Reading a nanobody's interface with ClpS

The starting design is a nanobody that lies against a mostly helical face of its target, the ATP-dependent Clp protease adaptor ClpS from a Bacteroidota bacterium. All structures and binding effects described here come from computer prediction, not laboratory experiments.

Target sequence: MNEESGKKELSRQEKGNDDRGWSLILHNDDHHTFDFVIGSLMEVLDHSAEQAEQCAFIAHTKGKCLVKKGHRDALLHQQGELARKGLVVSMKS

Starting nanobody: QVQLVESGGGLVQAGGSLRLSCAASGSPLSNYDIGWYRQAPGKQRELVAAIFRSGSILYADSVKGRFTLSRDNAKNTVYLQMNSLKPEDTAVYYCNVIAPRGYWGQGTQVTVSS

Modelled complex:
């Protein structure tokens, strides 16, 4: 990251409560087993089994679940990986 | 292949309690994630409580604090203790592996009168 690009990145990183305040949201789908959803969350988001179970349960019973908070670019990558597995995921600031 | 049979339903007054049983045969219950579901007339079947192979127990918001799920490995049975029952808890209750594969038992009817 060069100094001029770094100043823009640092400015976004210092306003970065917005950039770091992003949320990844898993939406319920009726096509995947709990085991598949749990495994996907553990693999892509590094969830413990208990975290992934809780998220899958909440998504199933409430329709959606916040599965991770973090920086926008990292969550975009993880959103892409989960979407490639067929899961319905969105991002929210 | 595990087979699950529900029992323990009945008629109870509002504020009362019931304990439902989910007896398993053919395989240890500890090999499966098990859920209690309910279906009221005209409504979709909904998952209200789950016990996972990890040992985690989770409840839907509508029953949290009133329902308690437990497992007795010696009897290969899962129990749903339902306290402070309300008329809106009236439904046929089913136990099944999670997510269900379309094979449902007869269920057990719970009716809560006011």
């Amino acid at each position: 990251m060069n100094e001029e690009s770094g100043k823009k990145e640092l400015s976004r990183q210092e306003k970065g409560n917005d950039d770091r305040g992003w949320s990844l949201i898993l939406h319920n789908d009726d096509h995947h087993t709990f085991d598949f959803v749990i495994g996907s969350l553990m693999e892509v988001l590094d969830h413990s089994a208990e975290q992934a179970e809780q998220c899958a349960f909440i998504a199933h019973t409430k329709g959606k679940c916040l599965v991770k908070k973090g920086h926008r670019d990292a969550l975009l990558h993880q959103q892409g990986e989960l979407a490639r597995k067929g899961l319905v995921v969105s991002m929210k600031s | 292949q595990v087979q699950l049979v529900e029992s323990g339903g009945g008629l109870v007054q509002a504020g009362g309690s019931l304990r439902l049983s989910c007896a398993a045969s053919g395989s240890p219950l500890s090999n499966y994630d098990i859920g209690w579901y309910r279906q009221a007339p005209g409504k979709q079947r909904e998952l209200v409580a789950a016990i996972f192979r990890s040992g985690s127990i989770l409840y839907a918001d509508s029953v949290k604090g009133r329902f308690t799920l437990s497992r007795d490995n010696a009897k290969n049975t899962v129990y749903l203790q339902m306290n402070s029952l309300k008329p809106e808890d009236t439904a046929v209750y089913y136990c099944n592996v999670i997510a269900p594969r379309g094979y449902w038992g007869q269920g057990t009817q719970v009716t809560v009168s006011s």

Residues are numbered sequentially along each chain, not by an antibody scheme. The binder's Leu47, Ala50 and Leu58 rest on target Phe57, while its Phe52 and Ile98 meet target Phe34. Binder Ser54 and Ser56 hydrogen-bond to target Glu53, and binder Arg53 and Asp61 form salt bridges with target Asp35 and Lys62, respectively. Each mutant is made from, and compared with, the parent sequence, meaning the best design so far.

Would S56L disrupt binding to the target? Yes, predicted binding weakens. Leucine cannot make the serine's hydrogen bond to target Glu53, which may matter in this background, and the binder is no longer placed with confidence.

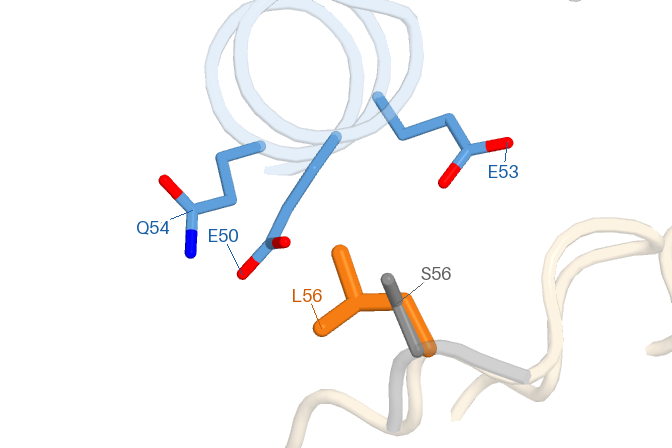
S56L is shown beside target Glu50, Glu53 and Gln54, with the old side chain gray, the new one orange and target residues blue. Each close-up shows one of several predicted models, with close polar atoms joined by dashes; only those that persist from model to model count as bonds in the text.

Can D33Y/S56N be regarded as beneficial? No, it is predicted to be inconsequential. Tyrosine removes a negative charge near target Asp35, hydrogen-bonds to that residue and packs against it, Phe34 and Ile38. Asparagine keeps the bond to target Glu53. The added contacts do not explain the flat result, and the parent sequence stays.

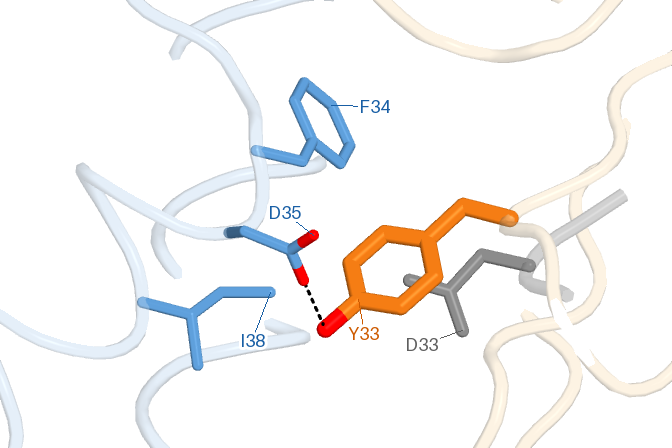
D33Y is shown with target Phe34, Asp35 and Ile38.

How does A50N/S54N/S56G/L58F alter recognition of the target? Predicted recognition worsens sharply, and no reliable pose emerges. Both serines that bond to target Glu53 are replaced and two side chains on target Phe57 grow, so no single substitution can be blamed.

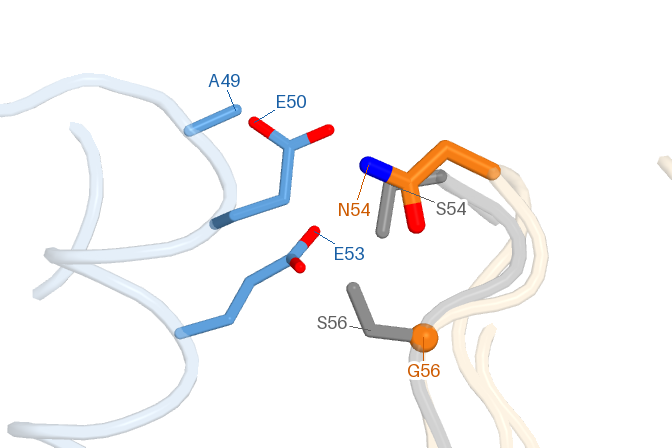
S54N and S56G are laid onto the parent's pose near target Ala49, Glu50 and Glu53.

What would you predict for complex formation with R53Q? It is predicted to be disfavoured, with the pose left uncertain. Neutral glutamine cannot reproduce the arginine's salt bridge to target Asp35, suggesting that this charge pair helps anchor the binder.

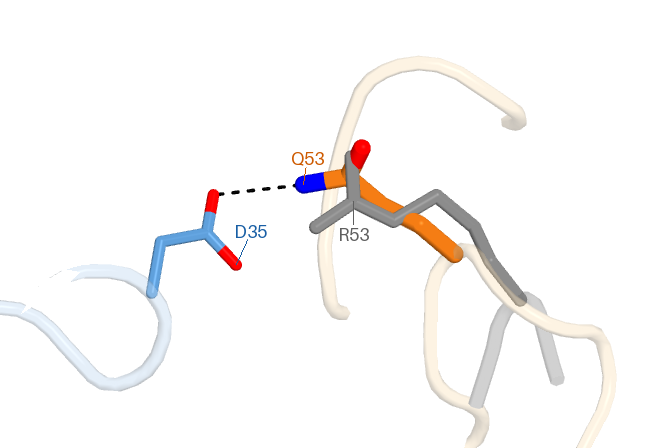
R53Q is shown with target Asp35.

Could you say whether A50L/I98V tends to improve or spoil binding? It badly spoils predicted binding, leaving no dependable pose. Leucine may crowd target Phe57 where alanine fits, while valine offers target Phe34 less surface than isoleucine.

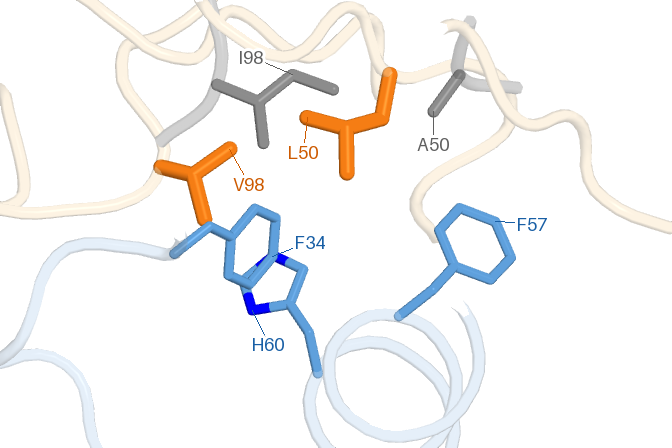
A50L and I98V are shown with target Phe34, Phe57 and His60.

Would A99F disrupt binding? Yes, severely, according to the prediction. The binder's Ala99 makes no lasting target contact, yet with phenylalanine there the complex cannot be modelled confidently. A large nonpolar ring probably does not fit this spot.

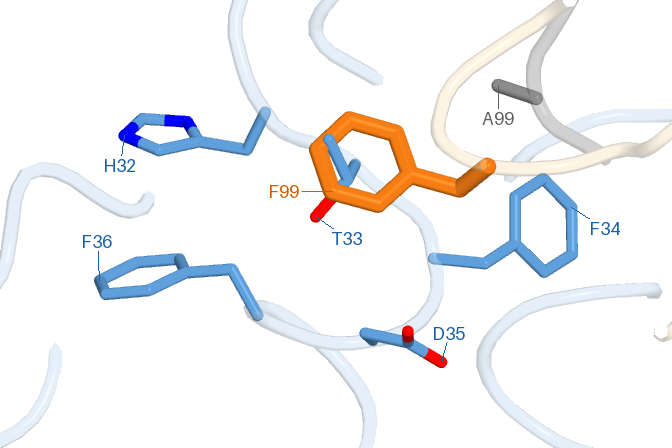
A99F is laid onto the parent's pose beside target residues His32 to Phe36.

Is A50I/Y59W beneficial for engaging the target? No, it is predicted to be highly detrimental, and the placement becomes unreliable. Binder Ala50 sits on target Phe57, which binder Tyr59 only grazes. Both grow, so crowding is plausible at either.

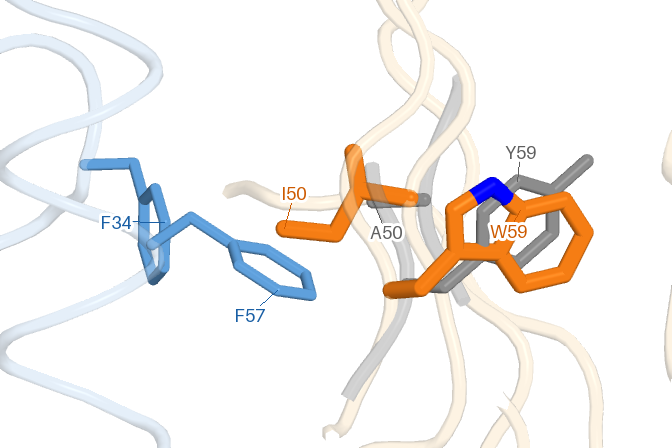
A50I and Y59W are laid onto the parent's pose with target Phe34 and Phe57.

How does D33K/F52I/L58K/Y59W change recognition? It becomes much worse in the model, with no trustworthy pose. Lysine at binder position 33 might suit target Asp35, but the mutant also loses the ring that meets target Phe34, Ile38 and Glu53, and puts a charge beside target Phe57.

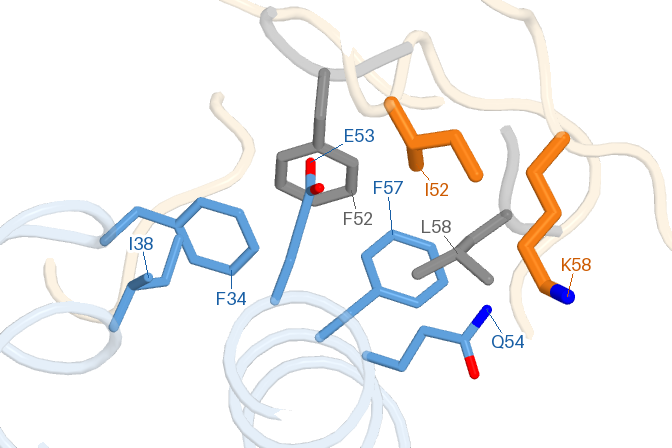
F52I and L58K are shown with target Phe34, Ile38, Glu53, Gln54 and Phe57.

What does A99D do to complex formation? It is predicted to favour it strongly. Where alanine has no steady partner, aspartate packs against target Thr33 and Phe34 and hydrogen-bonds to the backbone of Phe34 and Asp35. These two begin a helix, where exposed backbone NH groups typically welcome a carboxylate, and this probably outweighs repulsion from the Asp35 side chain. Binder Leu47 also reaches target Phe34. This mutant becomes the parent sequence.

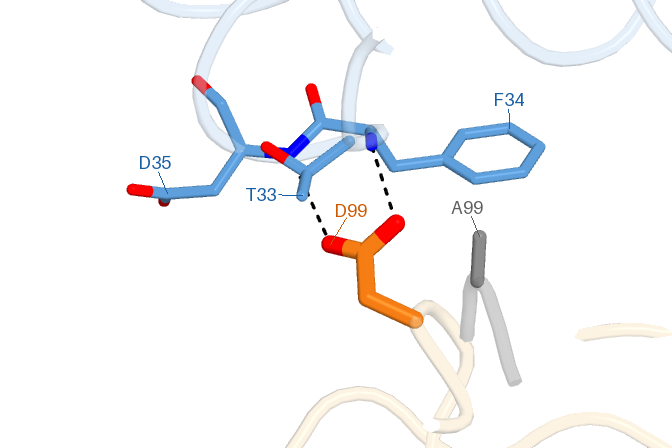
A99D is shown with target Thr33, Phe34 and Asp35.

Does L58H/I98R tend to improve or spoil binding? It is expected to spoil it greatly, and no convincing pose remains. Polar or charged groups replace the hydrocarbon side chains that touch target Phe57 and Phe34, probably a poor match for those rings.

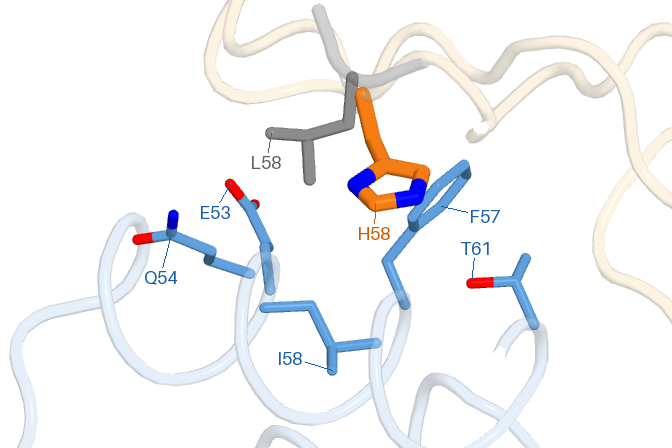
L58H is laid onto the parent's pose near target Gln54, Phe57 and Thr61.

Would S54T/L58A disrupt binding? No, it enhances predicted binding. Threonine keeps the hydrogen bond to target Glu53 and adds packing against Glu50 and Glu53. Alanine gives up target Gln54 but still touches Phe57. The backbone of binder Ile57 now bonds to target Gln54, and binder Asp61 packs against target Lys62. Credit cannot be divided, and both substitutions join the parent sequence.

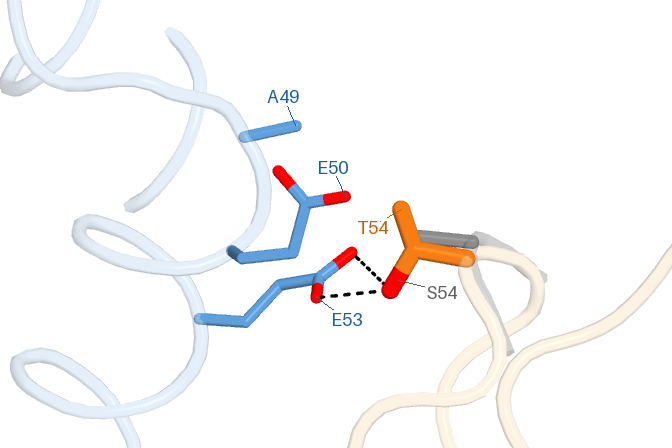
S54T is shown with target Ala49, Glu50 and Glu53.

Can D33S/F52M be considered beneficial? No, the prediction finds it very detrimental and yields no secure pose. Serine removes a negative charge near target Asp35 and Glu53, but flexible methionine may be a poor substitute for the ring now lying against target Glu53 and Phe57.

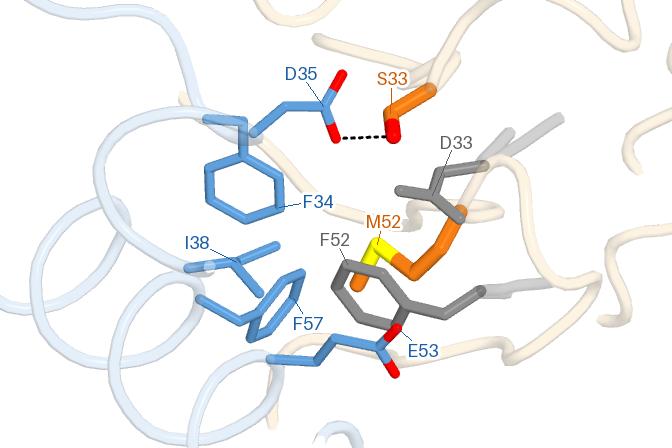
F52M and D33S are shown with target Phe34, Asp35, Ile38, Glu53 and Phe57.

How is recognition altered by D33S/T54D/Y59A/D99N? Modelled recognition deteriorates steeply, and the pose is in doubt. Aspartate at binder position 54 would face the negative target Glu50 and Glu53, while asparagine at 99 removes the charge at the helix tip. Either could contribute, as could the other substitutions.

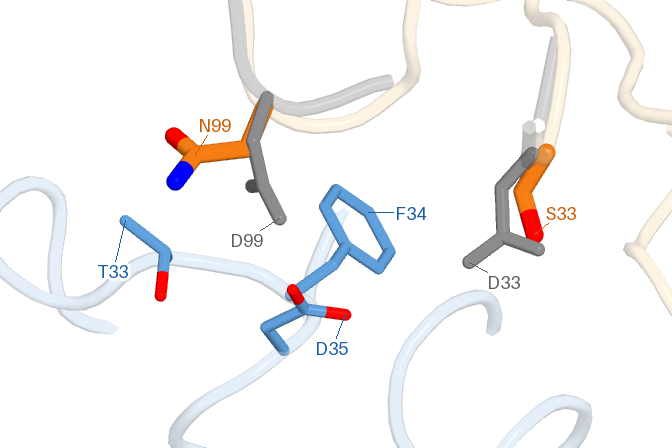
D99N and D33S are laid onto the parent's pose with target Thr33, Phe34 and Asp35.

What would you expect of complex formation with I34T/F52Y/I98G/D99A? It is predicted to be strongly disfavoured, and the binder shifts. Its Gly98 loses the packing on target Phe34, Ala99 loses the backbone hydrogen bonds, and Thr34 has no steady target contact. New bonds, including one from binder Tyr52 to the backbone of target Glu53, apparently fail to compensate.

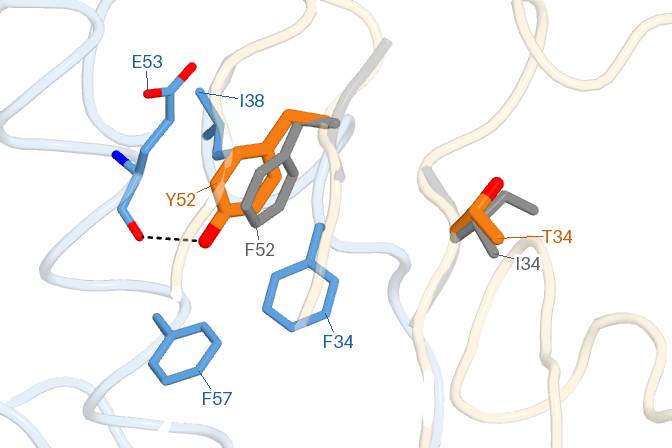
F52Y and I34T are shown with target Phe34, Ile38, Glu53 and Phe57, the old binder laid onto the new pose.

Can you tell whether D33A/S56G/Y59H/I98V improves or spoils binding? It tends to spoil it in the model. Binder Val98 still meets target Phe34 and His59 still brushes Phe57, but Ala33 has no steady partner and Gly56 loses the bond to target Glu53. Binder Asp99 also drops its bond to the backbone of target Asp35, so small losses may add up.

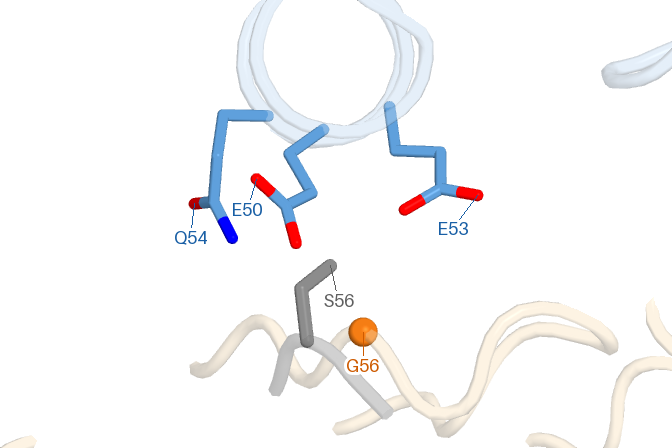
S56G is shown with target Glu50, Glu53 and Gln54.

Would D33Q/S56L/I98L/P100G disrupt binding? No, predicted binding improves. Binder Gln33 replaces a like-charge encounter with a hydrogen bond to target Asp35, Leu56 trades its predecessor's hydrogen bond for packing on target Glu53 and Gln54, and Leu98 stays on target Phe34. Binder Gly100 makes no steady contact, while Thr54 gains target Ala49 and a backbone bond with Glu53. Since S56L alone hurt the starting design, its effect may depend on context, or the other changes may offset it. All four enter the parent sequence.

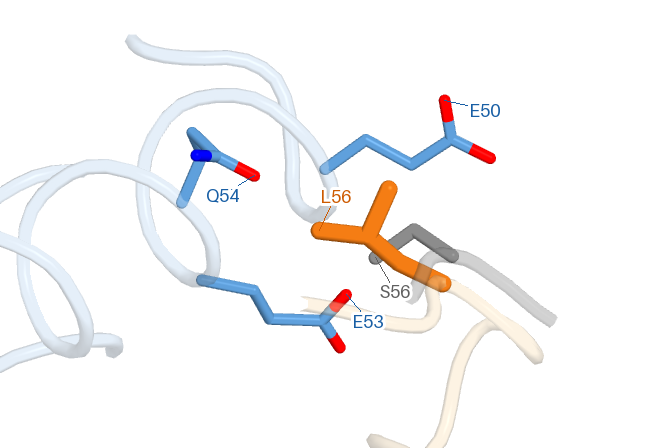
S56L is shown with target Glu50, Glu53 and Gln54.

Is F52Y/R101Y of benefit to target engagement? No, it is predicted to be detrimental. Binder Tyr52 bonds to the backbone of target Glu53 but loses Phe34 and Phe57, and packing by binder Leu47 and Thr54 thins. Binder position 101 has no steady contact either way, which points to the new hydroxyl at 52 without proving it responsible.

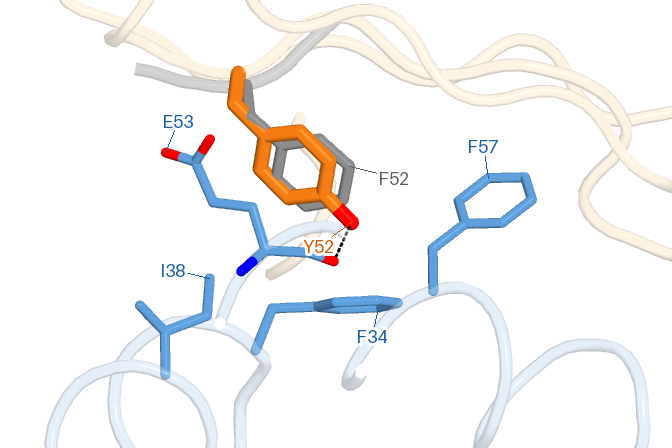
F52Y is shown with target Phe34, Ile38, Glu53 and Phe57.

How does T54V/L56F/Y59E/R101K affect recognition? Predicted recognition is far poorer. Valine resembles threonine in shape but lacks its hydroxyl, and it only skims target Glu53, with the hydrogen bonds gone. Binder Phe56 adds contact with target Glu50, while positions 59 and 101 remain peripheral. The loss at 54 is the likeliest cause, though it is not isolated.

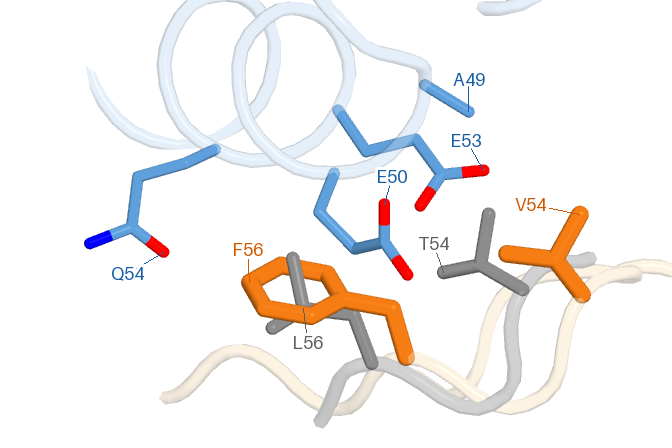
L56F and T54V are shown with target Ala49, Glu50, Glu53 and Gln54.

The best design overall carries D33Q/S54T/S56L/L58A/I98L/A99D/P100G. It is predicted to bind far better than the start, with a confidently modelled interface.

Final nanobody: QVQLVESGGGLVQAGGSLRLSCAASGSPLSNYQIGWYRQAPGKQRELVAAIFRTGLIAYADSVKGRFTLSRDNAKNTVYLQMNSLKPEDTAVYYCNVLDGRGYWGQGTQVTVSS

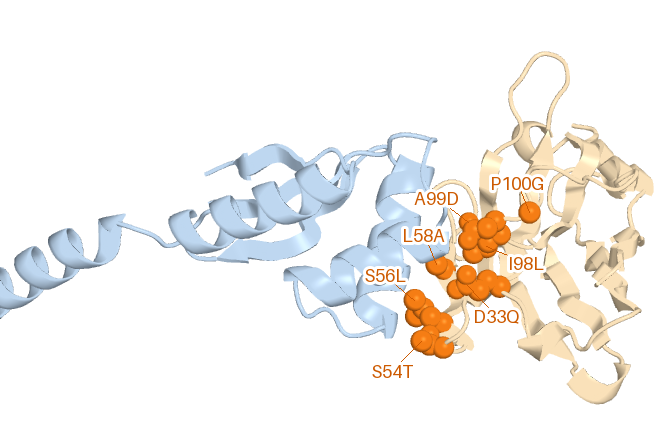
The final complex is shown with the target pale blue, the binder pale orange and side chains that differ from the start as orange spheres.

For this target, the predictions favour a binder that covers its Phe34 and Phe57 with nonpolar side chains: Leu47, Phe52, leucine or isoleucine at 98, and alanine at 50 and 58. Around that core they favour Asp99 against the backbone of target Phe34 and Asp35, the clearest single gain, and Arg53 opposite Asp35, with neutral Gln33 alongside. They also favour a small hydroxyl-bearing residue at binder position 54 for target Glu53, and retain Asp61 opposite target Lys62. Leucine at binder position 56 succeeds only in combination.

The predictions argue against a bulky ring at binder position 99 and against neutralising Arg53. On the weaker evidence of combined substitutions, they also discourage enlarging Ala50, replacing Phe52, putting charges at 58 or 98, and removing the hydroxyl at 54.